# Mutating a nanobody against a DUF2007 domain-containing protein

The target was a DUF2007 domain-containing protein from a Bacteroidota bacterium: MEKEWVKIYQTDDIHKTELIKAVLKKNDIQSVSLNKKDSSYLSFGEIELYVNTADVLKAMQLLKDF

The starting nanobody, numbered sequentially along its chain, was: QVQLQESGGGLVQPGGSLRLSCAASGSTSGIAVTGWYRQAPGKQRELVAAISSGGSTHYADSVKGRFTISRDNAKNTVYLQMNSLKPEDTAVYYCTAADTTILKLYWGQGTQVTVSS

Predicted complex (target, then binder):
């Protein structure tokens, strides 16, 4: 069945985002990013990272030092 | 600012049952997932079970069919019903909760479960 996607990290640093996605992938956690930097005329957005609900606790523990 | 307090651990014979409780207090409105980790001596911590605020559950393969996670929203409490306990379930069990609005992970102090004859 369909799984809920939950934000577990937020950053304005695209390099950090790619590092985090690599760490999650190494640990068999699927993630998606949403880049809000292109979302409006007058704002600089942020990058949000999402995982499935089942992976939230593991993902957040892996990312505690980022 | 969330405090997690575990209870219900103890000594039980193989085949027995225990129910762990994790009571959450403080600013709990942002908690999206609560669950249980366990750590046996000399081993890495492992996720046992998790439950979302919407009621979705997840279990480690080693406990499926024997453990049931549930929640009582009125009491801000999550339960782990542990049936058919085996010596290999012996560990310190930690409650953990993720607040995804402020991106913070909380841990309890742990409760010991010992399964031995």

All structures and changes in binding described here were predicted by computation, not measured.

1. The first variant carried L105Y in CDR3, where the binder's Leu105 lay against Met60 and Gln61 on a target helix. It ranked far worse than the parent, the best design so far and at this point the starting sequence. The model could not place it reliably on the target. An aromatic ring may have been too bulky for the site.

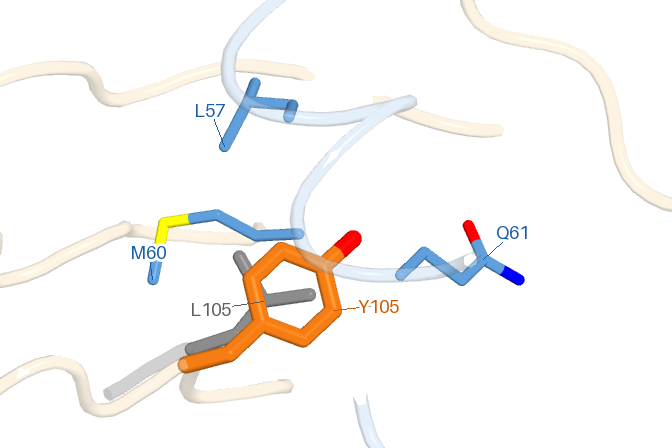
L105Y beside target Leu57, Met60 and Gln61, with the old side chain in gray, the new one in orange and target residues in blue. Dashes in these pictures mark polar contacts in a single prediction; the discussion ignores those that don't recur across predictions.

2. V33I+L105I altered CDR1's Val33, which rested on target Val56 and Leu57, along with Leu105, the partner of target Met60 and Gln61. By the model, this variant was much less likely to bind, and no dependable complex emerged. Both mutations kept the side chain hydrophobic, so shape may have mattered, but neither could be blamed individually.

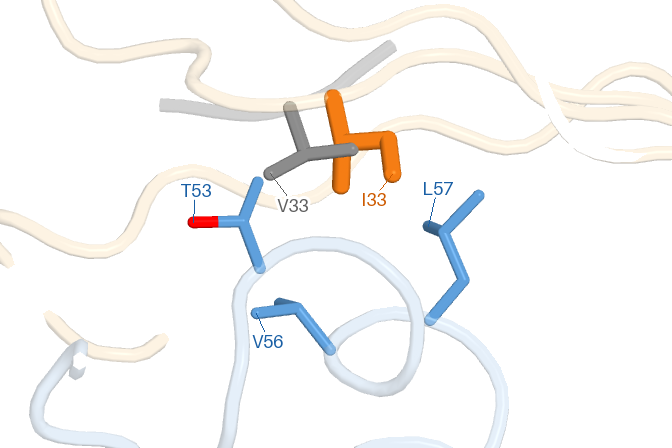
V33I with target Thr53, Val56 and Leu57.

3. L103R+L105T replaced both CDR3 leucines. Leu103 had covered a target strand from Lys7 to Gln10, and Leu105 had met target Met60 and Gln61. The ranking hardly moved, and the parent stayed. Of the strand, Arg103 held only Tyr9, while Thr105 just grazed target Met60. New contacts may have compensated: binder Tyr37 reached target Leu57, and binder Ser52 and Ser56 engaged target Glu4.

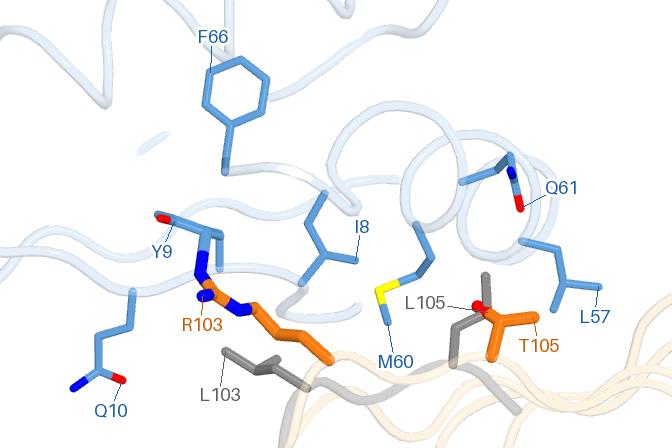
L103R+L105T with target Ile8, Tyr9, Gln10, Leu57, Met60, Gln61 and Phe66.

4. T100E changed a CDR3 threonine that sat against target Val6. The variant ranked better and became the parent. Glu100 kept the Val6 contact and binder Ala32 joined it there. Binder Ser52 settled against target Thr53, while binder Ala98 left target Met60. Glutamate has a nonpolar stem that can pack and a negative tip that may suit the target's nearby lysines, although no salt bridge appeared in this structure.

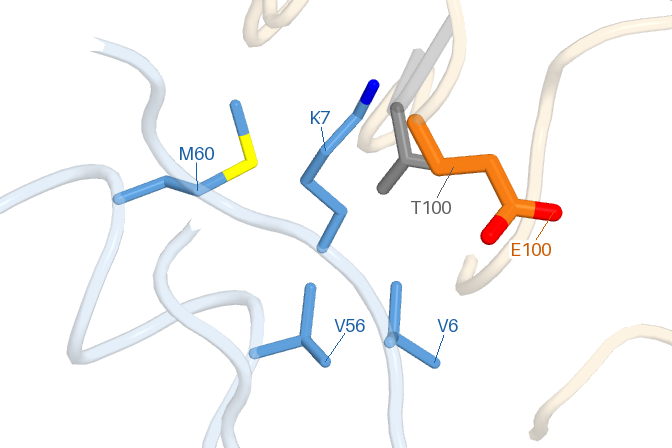
T100E with target Val6, Lys7, Val56 and Met60.

5. S52G+H58N trimmed CDR2 at Ser52, which touched target Thr53, and at His58, which touched target Ala54. The model found this variant more likely to bind, and both mutations were carried forward with T100E. Asn58 stayed on target Ala54, and Gly52 only brushed target Glu2 and Thr53. That glutamate now formed hydrogen bonds with the backbone of binder Gly54 and Gly55, and with binder Ser56. Losing a side chain at 52 may have made room for this arrangement, though the two mutations were not tested separately.

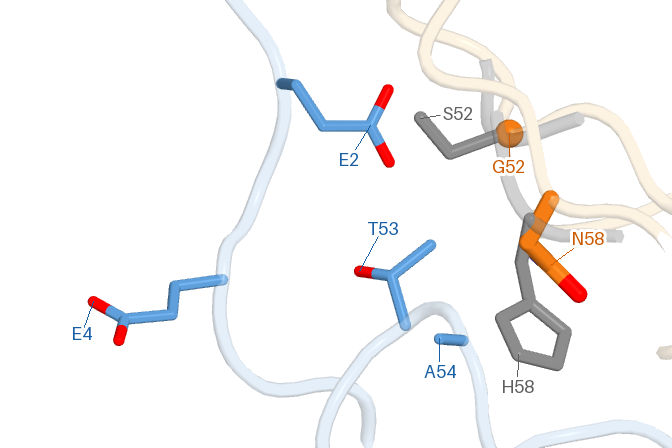
S52G+H58N with target Glu2, Glu4, Thr53 and Ala54.

6. L105Y was tried on the new parent, whose Leu105 still leaned on target Met60 and Gln61. It ranked far worse. Tyr105 kept those contacts, reached target Leu57 and hydrogen-bonded to target Gln61. Elsewhere, binder Ser56 lost a hydrogen bond to target Glu2, and binder Glu100 no longer packed against target Lys3. Accommodating the ring probably shifted the binder, so that local gains came at a cost across the interface.

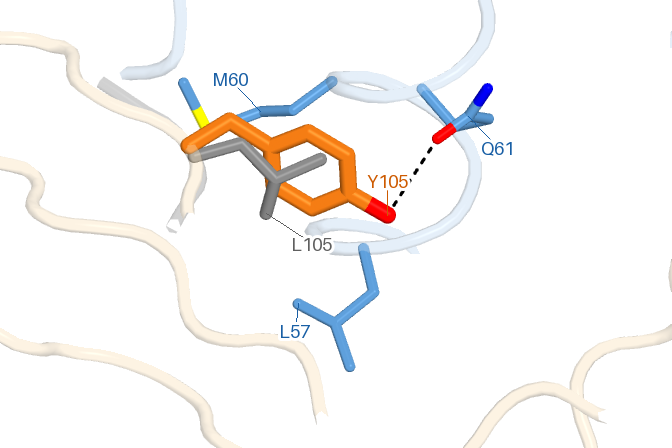
L105Y with target Leu57, Met60 and Gln61.

7. K104V removed a positive charge from CDR3, at a lysine that only skimmed target Met60. The predicted likelihood of binding was essentially unchanged, and the mutation was not kept. Val104 was just as peripheral, suggesting that this side chain contributed little. Packing of binder Glu100 on target Lys3 and of binder Trp107 on target Gln61 lapsed without evident cost.

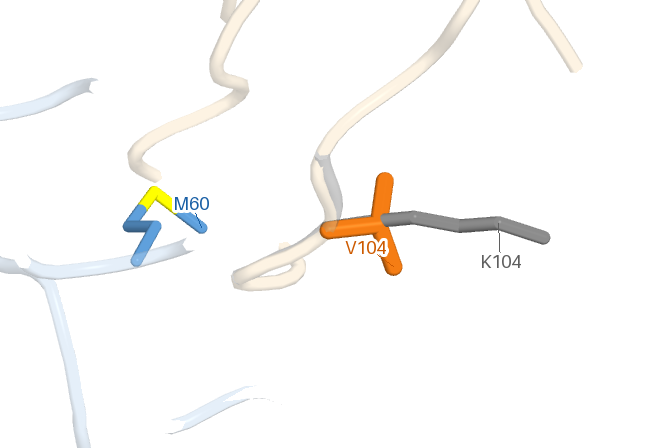
K104V near target Met60.

8. G54L+D99E combined a mutation at CDR2's Gly54, whose backbone bonded to target Glu2, with one at CDR3's Asp99, which scarcely reached target Met60. The pair ranked far below the parent. Glu99 remained marginal, but Leu54 and the neighbouring binder serines now bonded to target Glu4, and hydrogen bonds from binder Gly55 and Ser56 to target Glu2 were lost. The loop's change of partner was a plausible cause, although D99E could not be excluded.

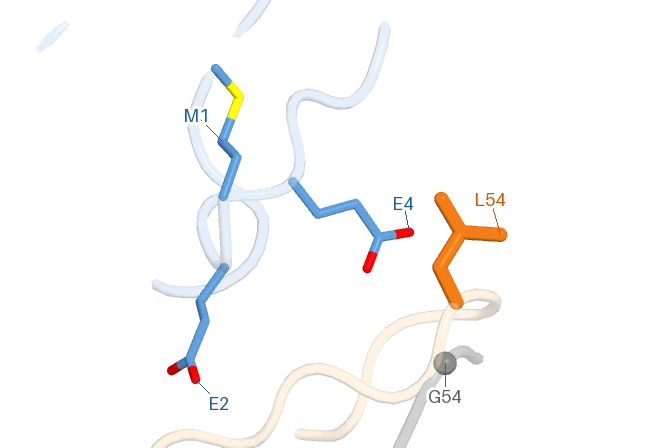
G54L with target Met1, Glu2 and Glu4.

9. I102T put a polar residue in place of CDR3's Ile102, which had no lasting contact with the target. The variant ranked about level with the parent and was set aside. Thr102 also stayed clear of the target, which probably explained the tolerance. Binder Tyr37 and Thr96 gained contacts with target Leu57, while binder Glu100 slipped off target Val6.

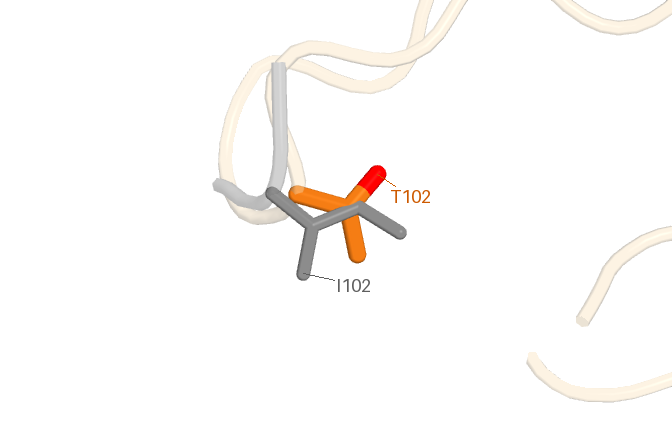
I102T, with no target residue close enough to be drawn.

10. A50Y+S53N enlarged two CDR2 residues: Ala50, in faint contact with target Leu57, and Ser53, in faint contact with target Glu2. Binding became much less likely, by the model. Tyr50 lay against target Ala54, which binder Asn58 no longer touched, and Asn53 found no steady partner. The framework's Leu47 and Trp107 also lost hold of target Leu57 and Gln61. The ring may have wedged the binder away from the helix, though it was never tested alone.

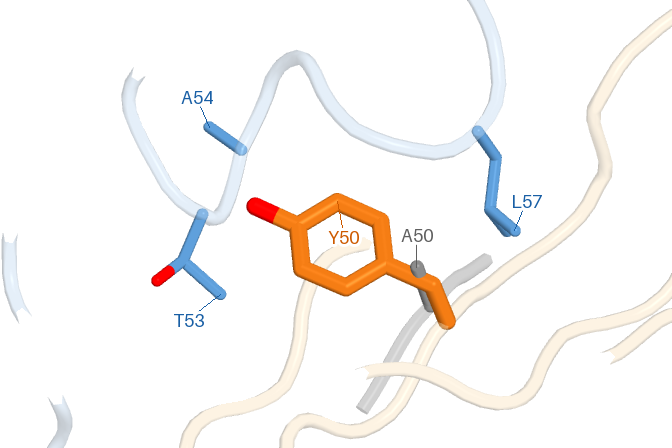
A50Y with target Thr53, Ala54 and Leu57.

11. L103D placed an acid where the binder's Leu103 spanned target Lys7, Ile8, Tyr9 and Gln10. This variant ranked far worse, and the model gave no trustworthy arrangement of the two proteins. Aspartate is short and costly to remove from water, so it probably could not replace leucine's packing. Arginine, tolerated here alongside L105T, is also charged but has a long nonpolar stem.

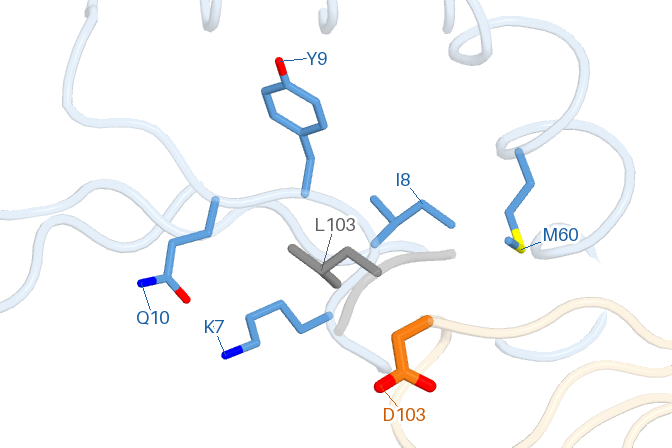
L103D with target Lys7, Ile8, Tyr9, Gln10 and Met60.

12. G52I added a branched side chain where the binder's Gly52 lightly touched target Glu2 and Thr53. The model judged it far less likely to bind. Ile52 packed against both residues, but binder Gly54 lost its backbone hydrogen bond to target Glu2, and binder Glu100 lost its packing on target Lys3. The space beside the glycine was apparently needed for CDR2 to seat properly.

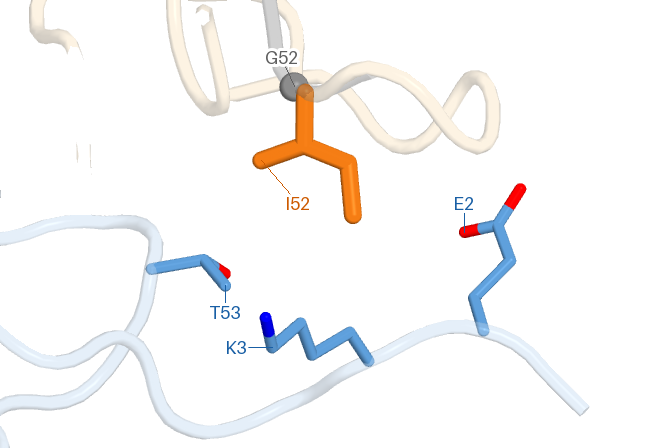
G52I with target Glu2, Lys3 and Thr53.

13. G52R+E100R introduced arginines at binder Gly52, beside target Glu2 and Thr53, and at binder Glu100, which in this parent packed on target Lys3 and Val6 and formed a salt bridge with Lys3. The variant fell far down the ranking and had no reliable bound structure. Crowding at 52 and repulsion between Arg100 and the target lysine were both plausible, and the trial could not separate them.

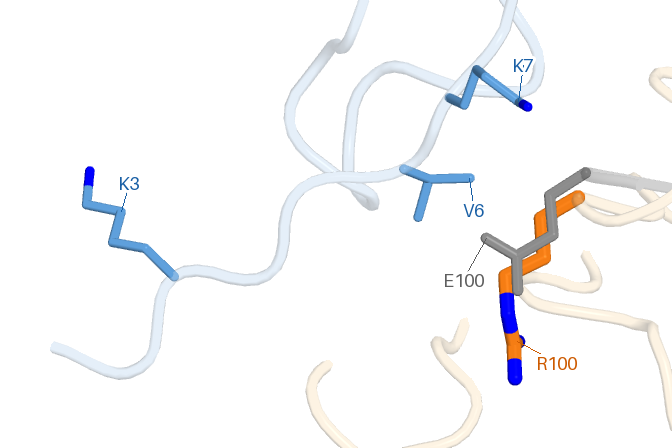
E100R with target Lys3, Val6 and Lys7.

14. E100T+K104T restored the binder's original threonine in place of the glutamate paired with target Lys3, and replaced binder Lys104 at the fringe of target Met60. It ranked much worse than the parent. Thr100 touched only target Val6, without the salt bridge, and binder Gly54 and Gly55 lost their bonds to target Glu2. Thr104 stayed peripheral. Since valine had been tolerated at 104, losing the glutamate was the likelier cause.

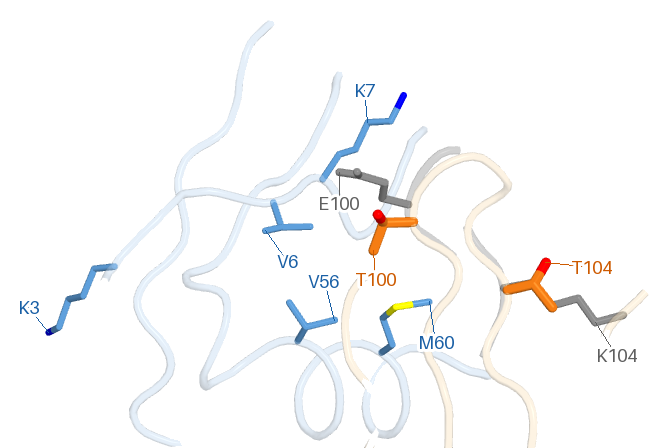
E100T+K104T with target Lys3, Val6, Lys7, Val56 and Met60.

15. K104R+L105M made conservative mutations at binder Lys104, barely in reach of target Met60, and binder Leu105, set against target Met60 and Gln61. By the model, binding was about as likely as before, so the parent was retained. Arg104 added nothing new, while Met105 preserved leucine's contacts and extended to target Leu57. A flexible methionine could presumably adapt where a rigid tyrosine could not.

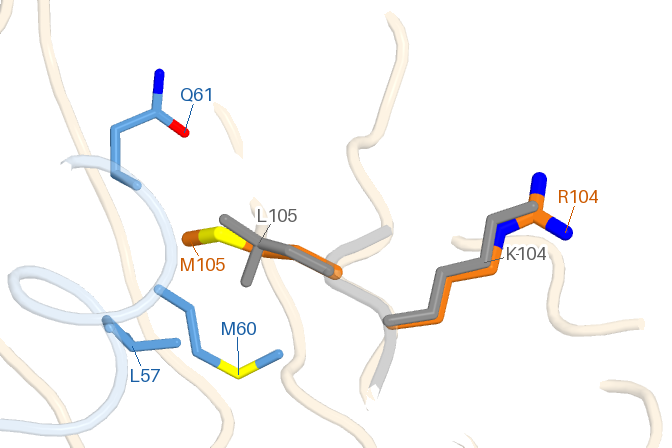
K104R+L105M with target Leu57, Met60 and Gln61.

16. G55R+S56R changed two CDR2 residues that hydrogen-bonded to target Glu2, Gly55 through its backbone and Ser56 through both backbone and side chain. The variant ranked worse. Arg55 made no stable contact, and Arg56 merely rested against the glutamate, with no salt bridge. Opposite charge apparently did not make up for the well-placed hydrogen bonds of the smaller residues.

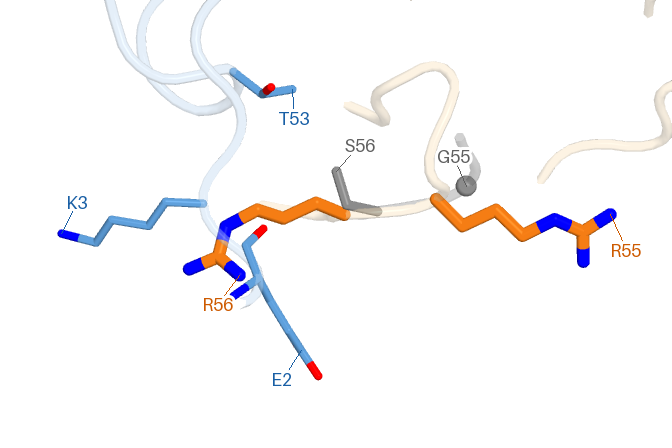
G55R+S56R with target Glu2, Lys3 and Thr53.

17. T28V+L103F paired a mutation at CDR1's Thr28, which had no steady target contact, with one at Leu103 on the target's Lys7 to Gln10 strand. The model rated it less likely to bind. Val28 remained out of contact and Phe103 covered the same strand, but binder Gly54, Gly55 and Ser56 lost hydrogen bonds to target Glu2. CDR3 gained packing on target Leu57 and Met60, suggesting that the larger ring tilted the binder, although T28V may have contributed.

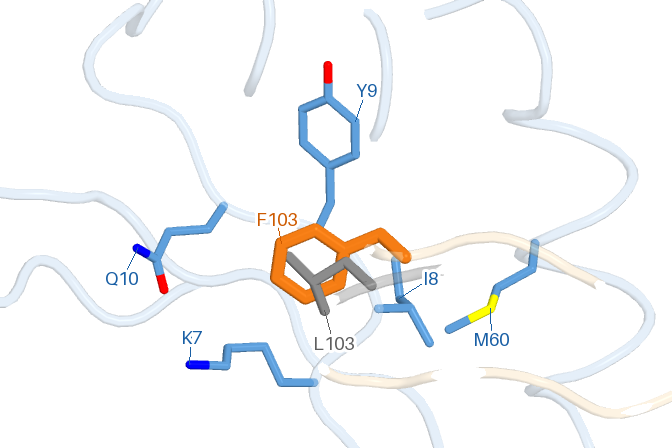
L103F with target Lys7, Ile8, Tyr9, Gln10 and Met60.

The best design overall was variant 5, carrying S52G+H58N+T100E. It ranked far better than the starting nanobody, and its predicted interface was of moderate confidence.

Its sequence was: QVQLQESGGGLVQPGGSLRLSCAASGSTSGIAVTGWYRQAPGKQRELVAAIGSGGSTNYADSVKGRFTISRDNAKNTVYLQMNSLKPEDTAVYYCTAADETILKLYWGQGTQVTVSS

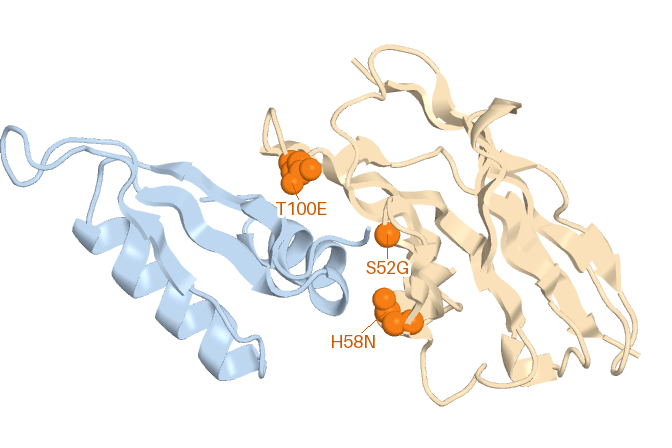
The whole final complex, with the target in pale blue, the binder in pale orange and side chains that differ from the start as orange spheres.

Against this target, the predictions favored moderately sized nonpolar side chains on the helix and strand. Binder Val33 and Leu47 met target Leu57, binder Leu105 and Trp107 met target Gln61, and binder Leu103 covered target Lys7 to Gln10. Position 105 also took methionine, which like leucine lay against target Met60. Tyrosine at 105 and aspartate at 103 were strongly disfavored, and paired mutations that put rings at 50 or 103 also ranked worse.

At the target's N-terminal loop, the predictions favored precise polar contacts. Glutamate at binder position 100 packed on target Val6 and paired with target Lys3. A compact CDR2, with glycines at 52, 54 and 55 and serine at 56, supplied hydrogen bonds to target Glu2, while binder Asn58 rested on target Ala54. Binder positions 102 and 104 offered little to gain. The main things to avoid, by the model, were bulk in CDR2, loss of the acid at 100, and extra contacts made at the expense of the hydrogen bonds to target Glu2.